The target is peptidase S41 from Bacteroidaceae.

Target sequence: MESEMLMDEVVRLLRQGCSVTLRVTGKSMCPFLMPTRDKVLLCPALSFRIGDIVLVGTATKEFVLHRIYEMGMDTLLLMGDGNLSQMEVCSRDVVLGKAVKIIRKGHEVDCSSRMERFLSLTWMRLRPFRRGLLVVCRFFLNGLDDKK

Starting minibinder sequence: MKVKKLYVFEFIAKEKPKEDFQAVAQLPFKIKLNGEEVEVGFLLWLKGGKPFAKIYASEKVSEEEAKEAVKIAYKDFFGLDAENIELIKVEELQ

The two are predicted to dock like this:
């Protein structure tokens, strides 16, 4: 509810053809988007495919930034990379933007690069092992800093 | 937090950020103002090369606290200083 006003502005900018950089605040896209560490550049979603990270709005005015796992005729199946079982089904029409770059201190990651595509698609295929993989990732990524 | 006020500022950034951007945003943005932890929303954008900031805040956040929030947010996001922060408008929201 409270973030609705700012996100409405972000959506307006995206619809006008502007790009918007957001700092990652949630853990649902770990390890690909890490809270506090990463910023994500969103652009208008002129086209998208399986493996893209998209911003969508729900009927309740909530916003989700998750990866496309399946594409049907009129629908998308989304899942956060850090989620074990939770998925979202949405209409193609509610896609508001897509991630094109991940910005980390010291460098940028192009979401469409061959390496990032390979890592993303491999992560999606390794879903049966995700619980263990996330434990290992969190141990090495968060345990070294022990921040938040 | 319930957004009740929208502060709009302009400011001067003498050093350019490393990242190219048209707009950057964060909510919630948790900061300390006068020793108290507060949540605000933050949107920074460029218009004609000049930086502007919106602070989405609760009723309890004053203009001076919102100015401080701009400084903190810009420093946190870019590691750079925002100077000469001047209020353009404040809106009271439903």
């Amino acid at each position: 509810m409270e973030s609705e006003m700012l996100m409405d502005e972000v959506v307006r900018l995206l619809r006008q053809g502007c790009s918007v950089t957001l700092r990652v605040t949630g853990k649902s896209m770990c390890p690909f988007l890490m809270p506090t560490r990463d910023k994500v550049l969103l652009c208008p979603a002129l086209s998208f495919r399986i493996g893209d990270i998209v911003l969508v709005g729900t009927a309740t005015k909530e916003f989700v930034l998750h990866r496309i796992y399946e594409m049907g005729m009129d629908t998308l199946l989304l899942m956060g990379d850090g989620n074990l079982s939770q998925m979202e089904v949405c209409s193609r029409d509610v896609v508001l933007g897509k991630a094109v770059k991940i910005i980390r201190k010291g460098h940028e990651v192009d979401c469409s690069s061959r390496m990032e595509r390979f890592l993303s698609l491999t992560w999606m295929r390794l879903r049966p092992f995700r619980r263990g993989l996330l434990v290992v990732c969190r141990f090495f990524l968060n345990g070294l800093d022990d921040k938040k | 937090m319930k957004v009740k006020k929208l502060y709009v500022f302009e400011f001067i950034a003498k050093e350019k950020p490393k990242e190219d951007f048209q707009a950057v945003a964060q909510l919630p943005f948790k900061i300390k103002l006068n020793g108290e932890e507060v949540e605000v929303g933050f949107l920074l954008w460029l218009k004609g090369g000049k930086p502007f900031a919106k602070i989405y805040a609760s009723e309890k956040v004053s203009e001076e606290e919102a100015k401080e929030a701009v400084k903190i947010a810009y420093k946190d996001f870019f590691g750079l200083d925002a100077e000469n922060i001047e209020l353009i408008k404040v809106e009271e929201l439903q």

All structures and effects described here are predictions from a model, and none has been checked by experiment.

## Variant 1: Q26M

Gln26, on the binder's second strand, hydrogen-bonds to the target's Arg23 and rests against it. With methionine in its place, predicted binding is much weaker, and the model cannot place the binder reliably. Methionine is similar in length but lacks the amide, which suggests that this position needs a polar partner for the arginine. The starting design remains the incumbent.

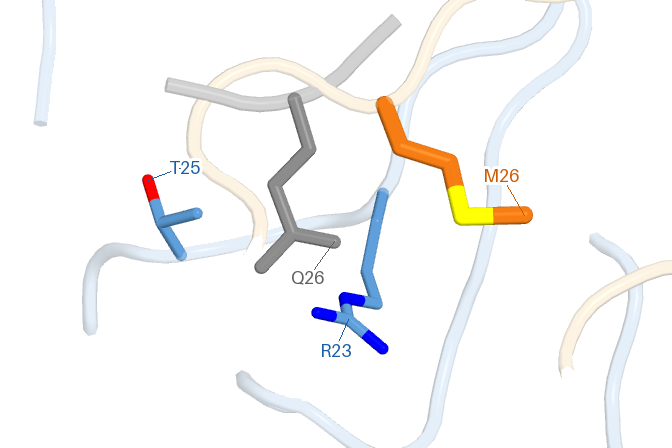
Q26M beside target Arg23 and Thr25, with the old side chain in gray, the new one in orange and target residues in blue. Here and below, any dashes link polar atoms that lie close in one sampled model; the text follows the consensus of the predictions, so the two can differ.

## Variant 2: Y56D

Tyr56, on the binder's fifth strand, lies against Met5 and Leu6 at the start of a target helix. Predicted affinity increases when it becomes aspartate, and this variant is the new incumbent.

Asp56 still touches target Leu6 and also hydrogen-bonds to its backbone. The first turn of a helix has unpaired backbone NH groups, so a short carboxylate plausibly suits this spot better than a bulky ring. The binder also shifts: its Leu27 trades target Ser3 for Met7, its Pro28 and Lys54 reach target Thr25 and Leu6 respectively, and its Val3 leaves target Met5.

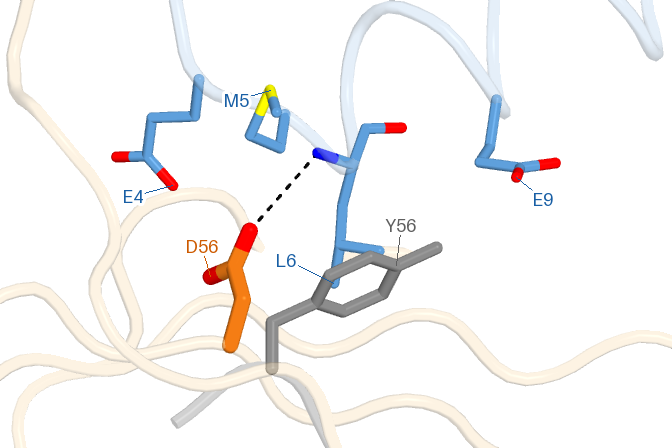
Y56D with target Glu4, Met5, Leu6 and Glu9.

## Variant 3: M1R+K2E+Q22K

In the incumbent, binder Met1 makes a backbone hydrogen bond to target Glu62, and binder Lys2 touches target Lys61. The binder's loop residue Gln22 sits against target Cys18 and hydrogen-bonds to Ser19. Together, the three substitutions are computed to be strongly unfavorable.

Arg1 only grazes target Ser3, and Glu2 finds no lasting partner. Lys22 keeps the Cys18 contact but loses the bonds to Ser19. The missing hydrogen bonds are a likely cost, though the blame cannot be assigned to one substitution.

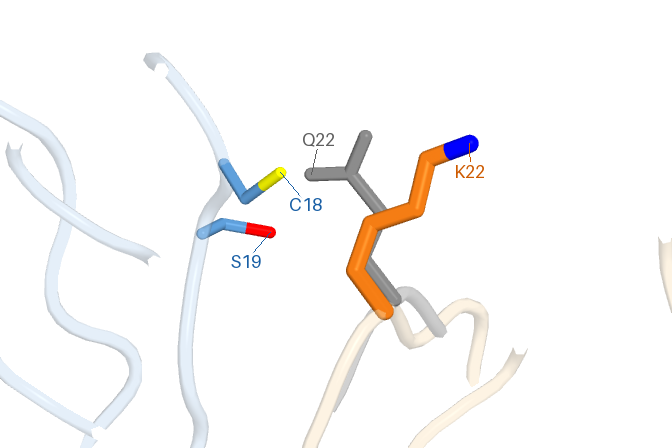
Q22K with target Cys18 and Ser19.

## Variant 4: V8I+L27F+D56Y

Binder Val8 has no stable contact with the target. Binder Leu27, in the loop after the second strand, touches target Leu6 and Met7 and makes a backbone hydrogen bond to Thr25, while Asp56 bonds to the target's Leu6 backbone. The combination is expected to hurt, so the incumbent stays.

Ile8 makes no stable contact either, and Phe27 lies against target Glu2 and Ser3 instead of Leu6 and Met7. Tyr56 returns to target Met5 and Leu6 without the hydrogen bond. Undoing Y56D could explain the decline, so this variant says little about phenylalanine itself.

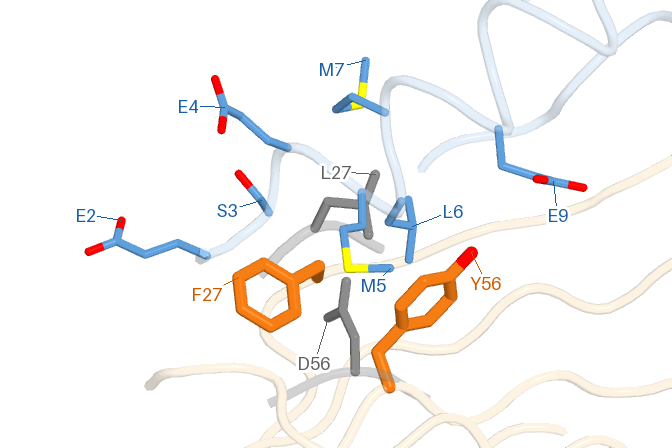
L27F and D56Y with target Glu2 through Met7 and Glu9.

## Variant 5: V3T+Q22N+P28Q

Binder Val3 now has no persistent target contact, Gln22 engages target Cys18 and Ser19, and Pro28 rests on target Thr25. With all three replaced, predicted affinity decreases sharply.

Thr3 adds no contact, and Gln28 only brushes Thr25. Asn22 retains an amide but no longer bonds to Ser19, perhaps because it is one carbon shorter. Losing proline may also loosen the loop. In the shifted complex, binder Leu43 and Lys54 stop packing against target Glu9 and Leu6, respectively.

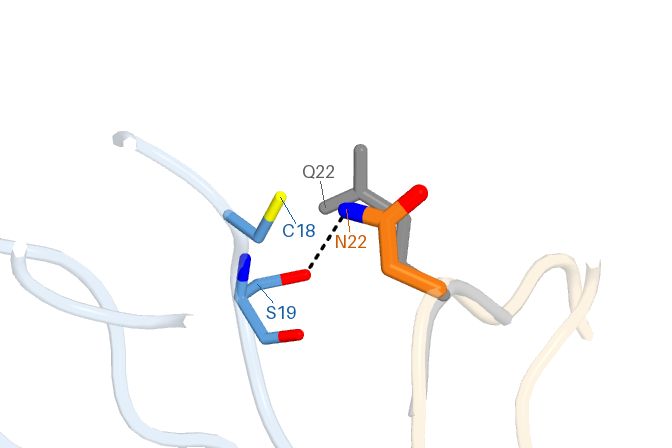
Q22N with target Cys18 and Ser19.

## Variant 6: A23W+D76W+F77N

Binder Ala23 touches target Val20 and pairs backbone to backbone with Thr21, joining the binder's second strand to a target strand. On the binder's helix, Asp76 forms a salt bridge with target Arg23, and Phe77 lies against target Lys39. Predicted binding is weaker for this variant.

Trp23 preserves the strand pairing and extends to target Leu13. Trp76 and Asn77 make only backbone hydrogen bonds, to Arg23 and Lys39 respectively. The lost salt bridge and aromatic packing probably outweigh both the added hydrophobic contact and a new salt bridge from binder Glu19 to target Lys39.

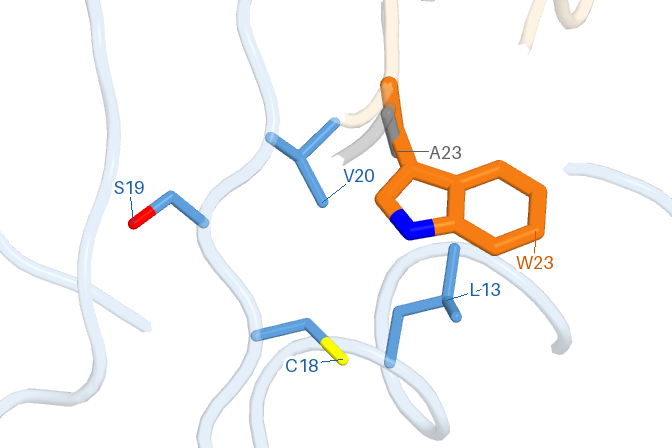
A23W with target Leu13, Cys18, Ser19 and Val20.

## Variant 7: A23R+P28Q+D56Y

These substitutions replace the binder's Ala23 beside target Val20, its Pro28 on target Thr25 and its Asp56 at the target's Leu6 backbone. The set is expected to hurt badly, and no dependable binding arrangement emerges. Arginine would bring a charge to a hydrophobic patch, but the variant also gives up the proline and the helpful aspartate, so the cause is uncertain.

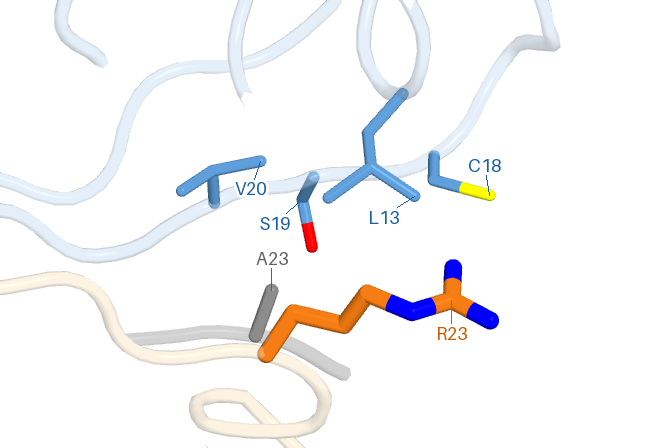
A23R with target Leu13, Cys18, Ser19 and Val20.

## Variant 8: V24S

Binder Val24, in the pairing strand, makes only glancing contact with target Thr21. Serine here is computed to be unfavorable, and the incumbent is kept.

Ser24 touches Thr21 just as lightly, so the local contacts do not explain the result. The binder does move, gaining contacts from Glu19 to target Lys39 and Ile103 while its Pro28 leaves target Thr25. Serine favors strands less than valine does, which may contribute in this setting.

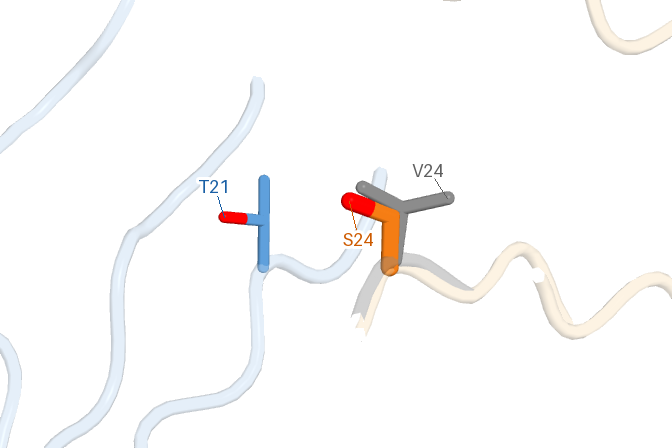
V24S with target Thr21.

## Variant 9: D76A

Binder Asp76 supplies the salt bridge to target Arg23. Trimming it to alanine makes predicted binding far weaker and leaves the binder's position uncertain. As this is the only substitution, it is good evidence that the carboxylate matters. Together with Q26M, it points to Arg23 as an anchor that needs both polar partners.

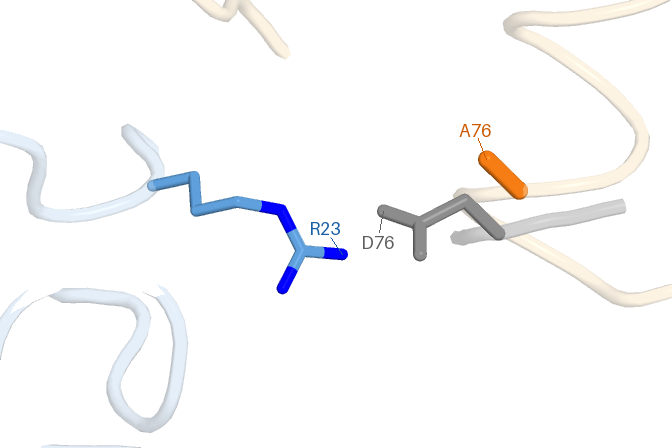
D76A with target Arg23.

## Variant 10: A25M

Binder Ala25 makes backbone hydrogen bonds with target Thr21 and Arg23, in the middle of the strand pairing. Predicted affinity decreases greatly with methionine.

Met25 keeps those bonds and adds contacts with target Val10 and Leu22. However, the binder shifts, its Leu27 comes off target Leu6 and Met7, and its Gln22 loses a hydrogen bond to target Ser19. The longer side chain seems to act as a wedge, gaining contacts at its neighbors' expense.

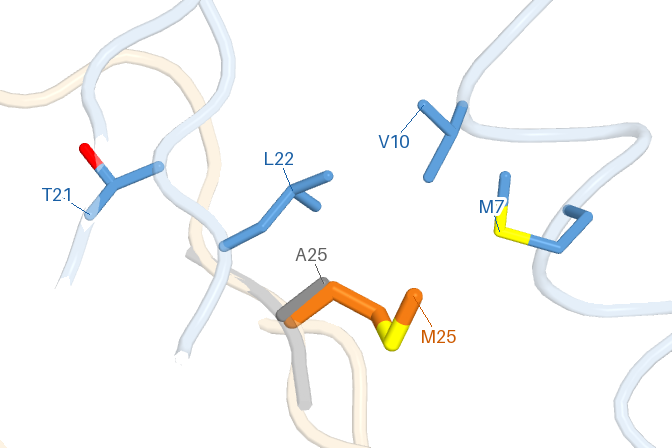
A25M with target Met7, Val10, Thr21 and Leu22.

## Variant 11: V24S+L27F+P51H

Binder Val24 skims target Thr21, Leu27 contacts target Leu6, Met7 and Thr25, and Pro51, on the fifth strand, has no regular target partner. Predicted binding is stronger, and the incumbent takes on all three substitutions alongside Y56D.

Phe27 spreads across target Glu2, Ser3, Leu6, Met7 and Val10. Ser24 remains peripheral, and His51 makes no lasting contact. As the binder resettles, its Asp56 hydrogen-bonds to target Ser3 and its Phe77 reaches target Thr21.

The broad aromatic contact is the likeliest source of the gain, since V24S alone is unfavorable, but His51 could act indirectly. In variant 4, with tyrosine at position 56, Phe27 misses the helix's hydrophobic face, so its value may depend on Asp56.

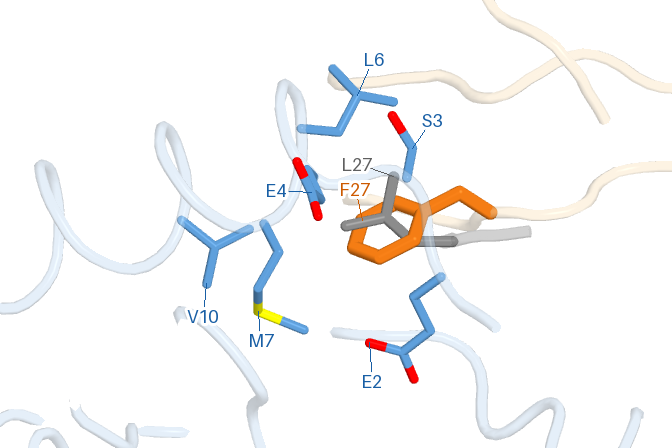
L27F with target Glu2, Ser3, Glu4, Leu6, Met7 and Val10.

## Variant 12: A23S+F42L+D76E

In the new incumbent, Ala23 still sits on target Val20, Phe42 on the fourth strand grazes target Leu6, and Asp76 holds target Arg23. Changing all three is computed to be highly unfavorable, with no trustworthy placement of the binder. Glutamate keeps the charge but may be too long for the salt bridge's geometry, and serine puts a hydroxyl beside a nonpolar residue. Neither explanation is tested separately.

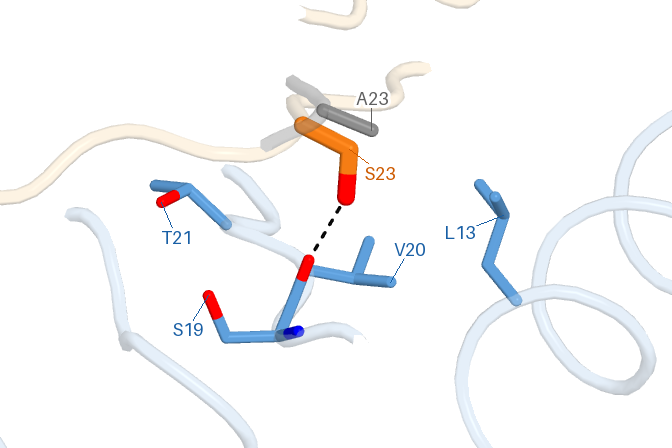
A23S with target Leu13, Ser19, Val20 and Thr21.

## Variant 13: A25M+Q26W+L43V

Binder Ala25 pairs with the target strand, Gln26 bonds to target Arg23, and Leu43 leans on target Glu9. Predicted binding becomes much weaker, and the model settles on no clear complex. This fits the single substitutions, in which both enlarging Ala25 and removing the amide of Gln26 are costly. The effect of Val43 cannot be separated out.

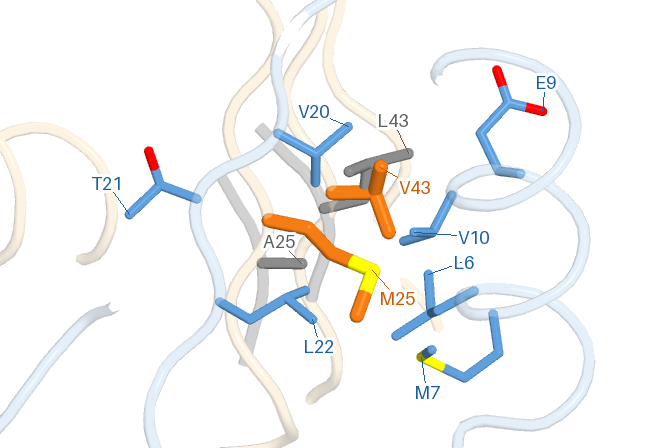
A25M and L43V with target Leu6, Met7, Glu9, Val10 and Val20 through Leu22.

## Variant 14: F27N

Binder Phe27 covers the start of the target helix, from Glu2 and Ser3 to Leu6, Met7 and Val10. Swapping it for asparagine is expected to hurt considerably.

Asn27 touches only target Leu6 and makes a backbone hydrogen bond to Thr25. A small polar side chain apparently cannot replace the ring's coverage, and a new contact between binder Phe21 and target Leu41 does not compensate.

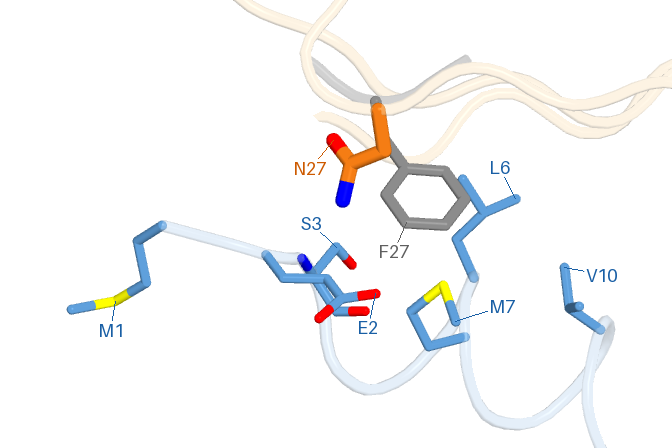
F27N with target Met1, Glu2, Ser3, Leu6, Met7 and Val10.

## Variant 15: Q22I+A23T+F27Q

Binder Gln22 touches target Cys18 and bonds to the Ser19 backbone, Ala23 meets target Val20, and Phe27 covers the start of the target helix. Predicted affinity decreases steeply, and the binding geometry is unresolved. Isoleucine has no side-chain group for hydrogen bonding, and threonine adds a polar branch beside Val20. Judging from F27N, losing the ring could be damaging enough by itself.

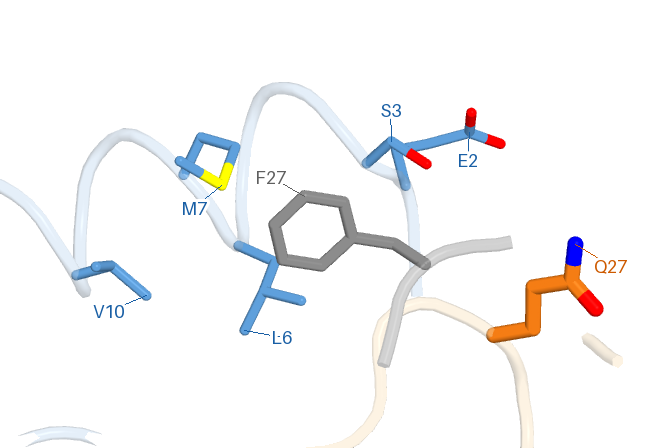
F27Q with target Glu2, Ser3, Leu6, Met7 and Val10.

## Variant 16: V3T+A23E+P28I

Binder Val3 lightly touches target Ser3, Ala23 lies against target Val20, and Pro28 rests on target Thr25. These substitutions are computed to be very unfavorable, and the binder cannot be positioned with any certainty. A charge beside Val20 and a less rigid loop next to binder Phe27 are both plausible causes.

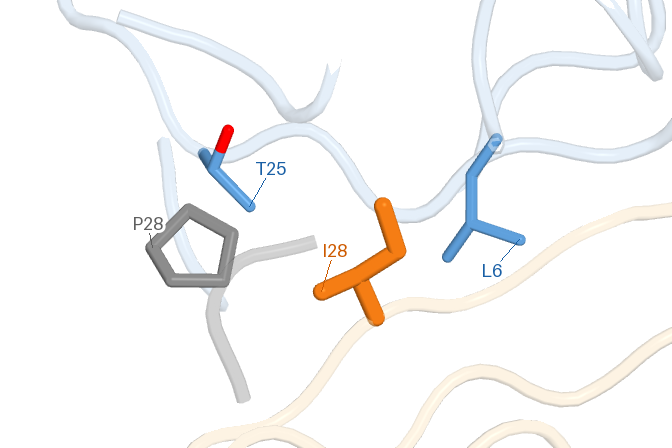
P28I, overlaid on the incumbent's pose, with target Leu6 and Thr25.

## The resulting design

The best design is variant 11, which carries V24S+L27F+P51H+Y56D. Its predicted binding is much stronger than that of the starting design, and its interface is modelled with confidence.

Final sequence: MKVKKLYVFEFIAKEKPKEDFQASAQFPFKIKLNGEEVEVGFLLWLKGGKHFAKIDASEKVSEEEAKEAVKIAYKDFFGLDAENIELIKVEELQ

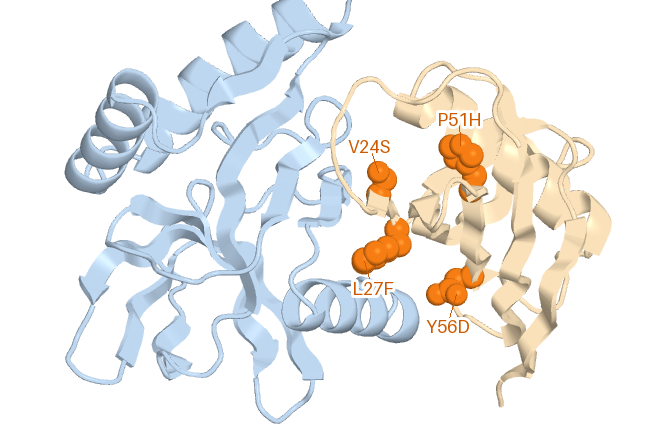
The final complex, with the target in pale blue, the binder in pale orange and side chains that differ from the start as orange spheres.

The predictions favor a binder that pairs a strand with target Thr21 and Arg23 through binder positions 23 and 25. Position 25 appears to need a small side chain. Alanine is also the safest choice at 23, although its replacements appear only in combinations. On either side, Gln22 bonds to target Ser19 and Pro28 rests on target Thr25, and no variant that replaces either improves predicted binding.

Target Arg23 is best served by an amide at binder position 26 and a short carboxylate at 76, with binder Phe77 packed against it and target Lys39. At the start of the target helix, the predictions favor a broad aromatic residue at binder position 27 and a small hydrogen-bond acceptor, aspartate, at 56. Binder Leu43 and Lys54 complete the interface at target Glu9, and binder Leu93 at target Met5. Ser24 and His51 show no benefit of their own.

The changes to avoid are extra bulk at binder position 25, loss of either polar partner of target Arg23, a polar side chain at 27 and a return to tyrosine at 56.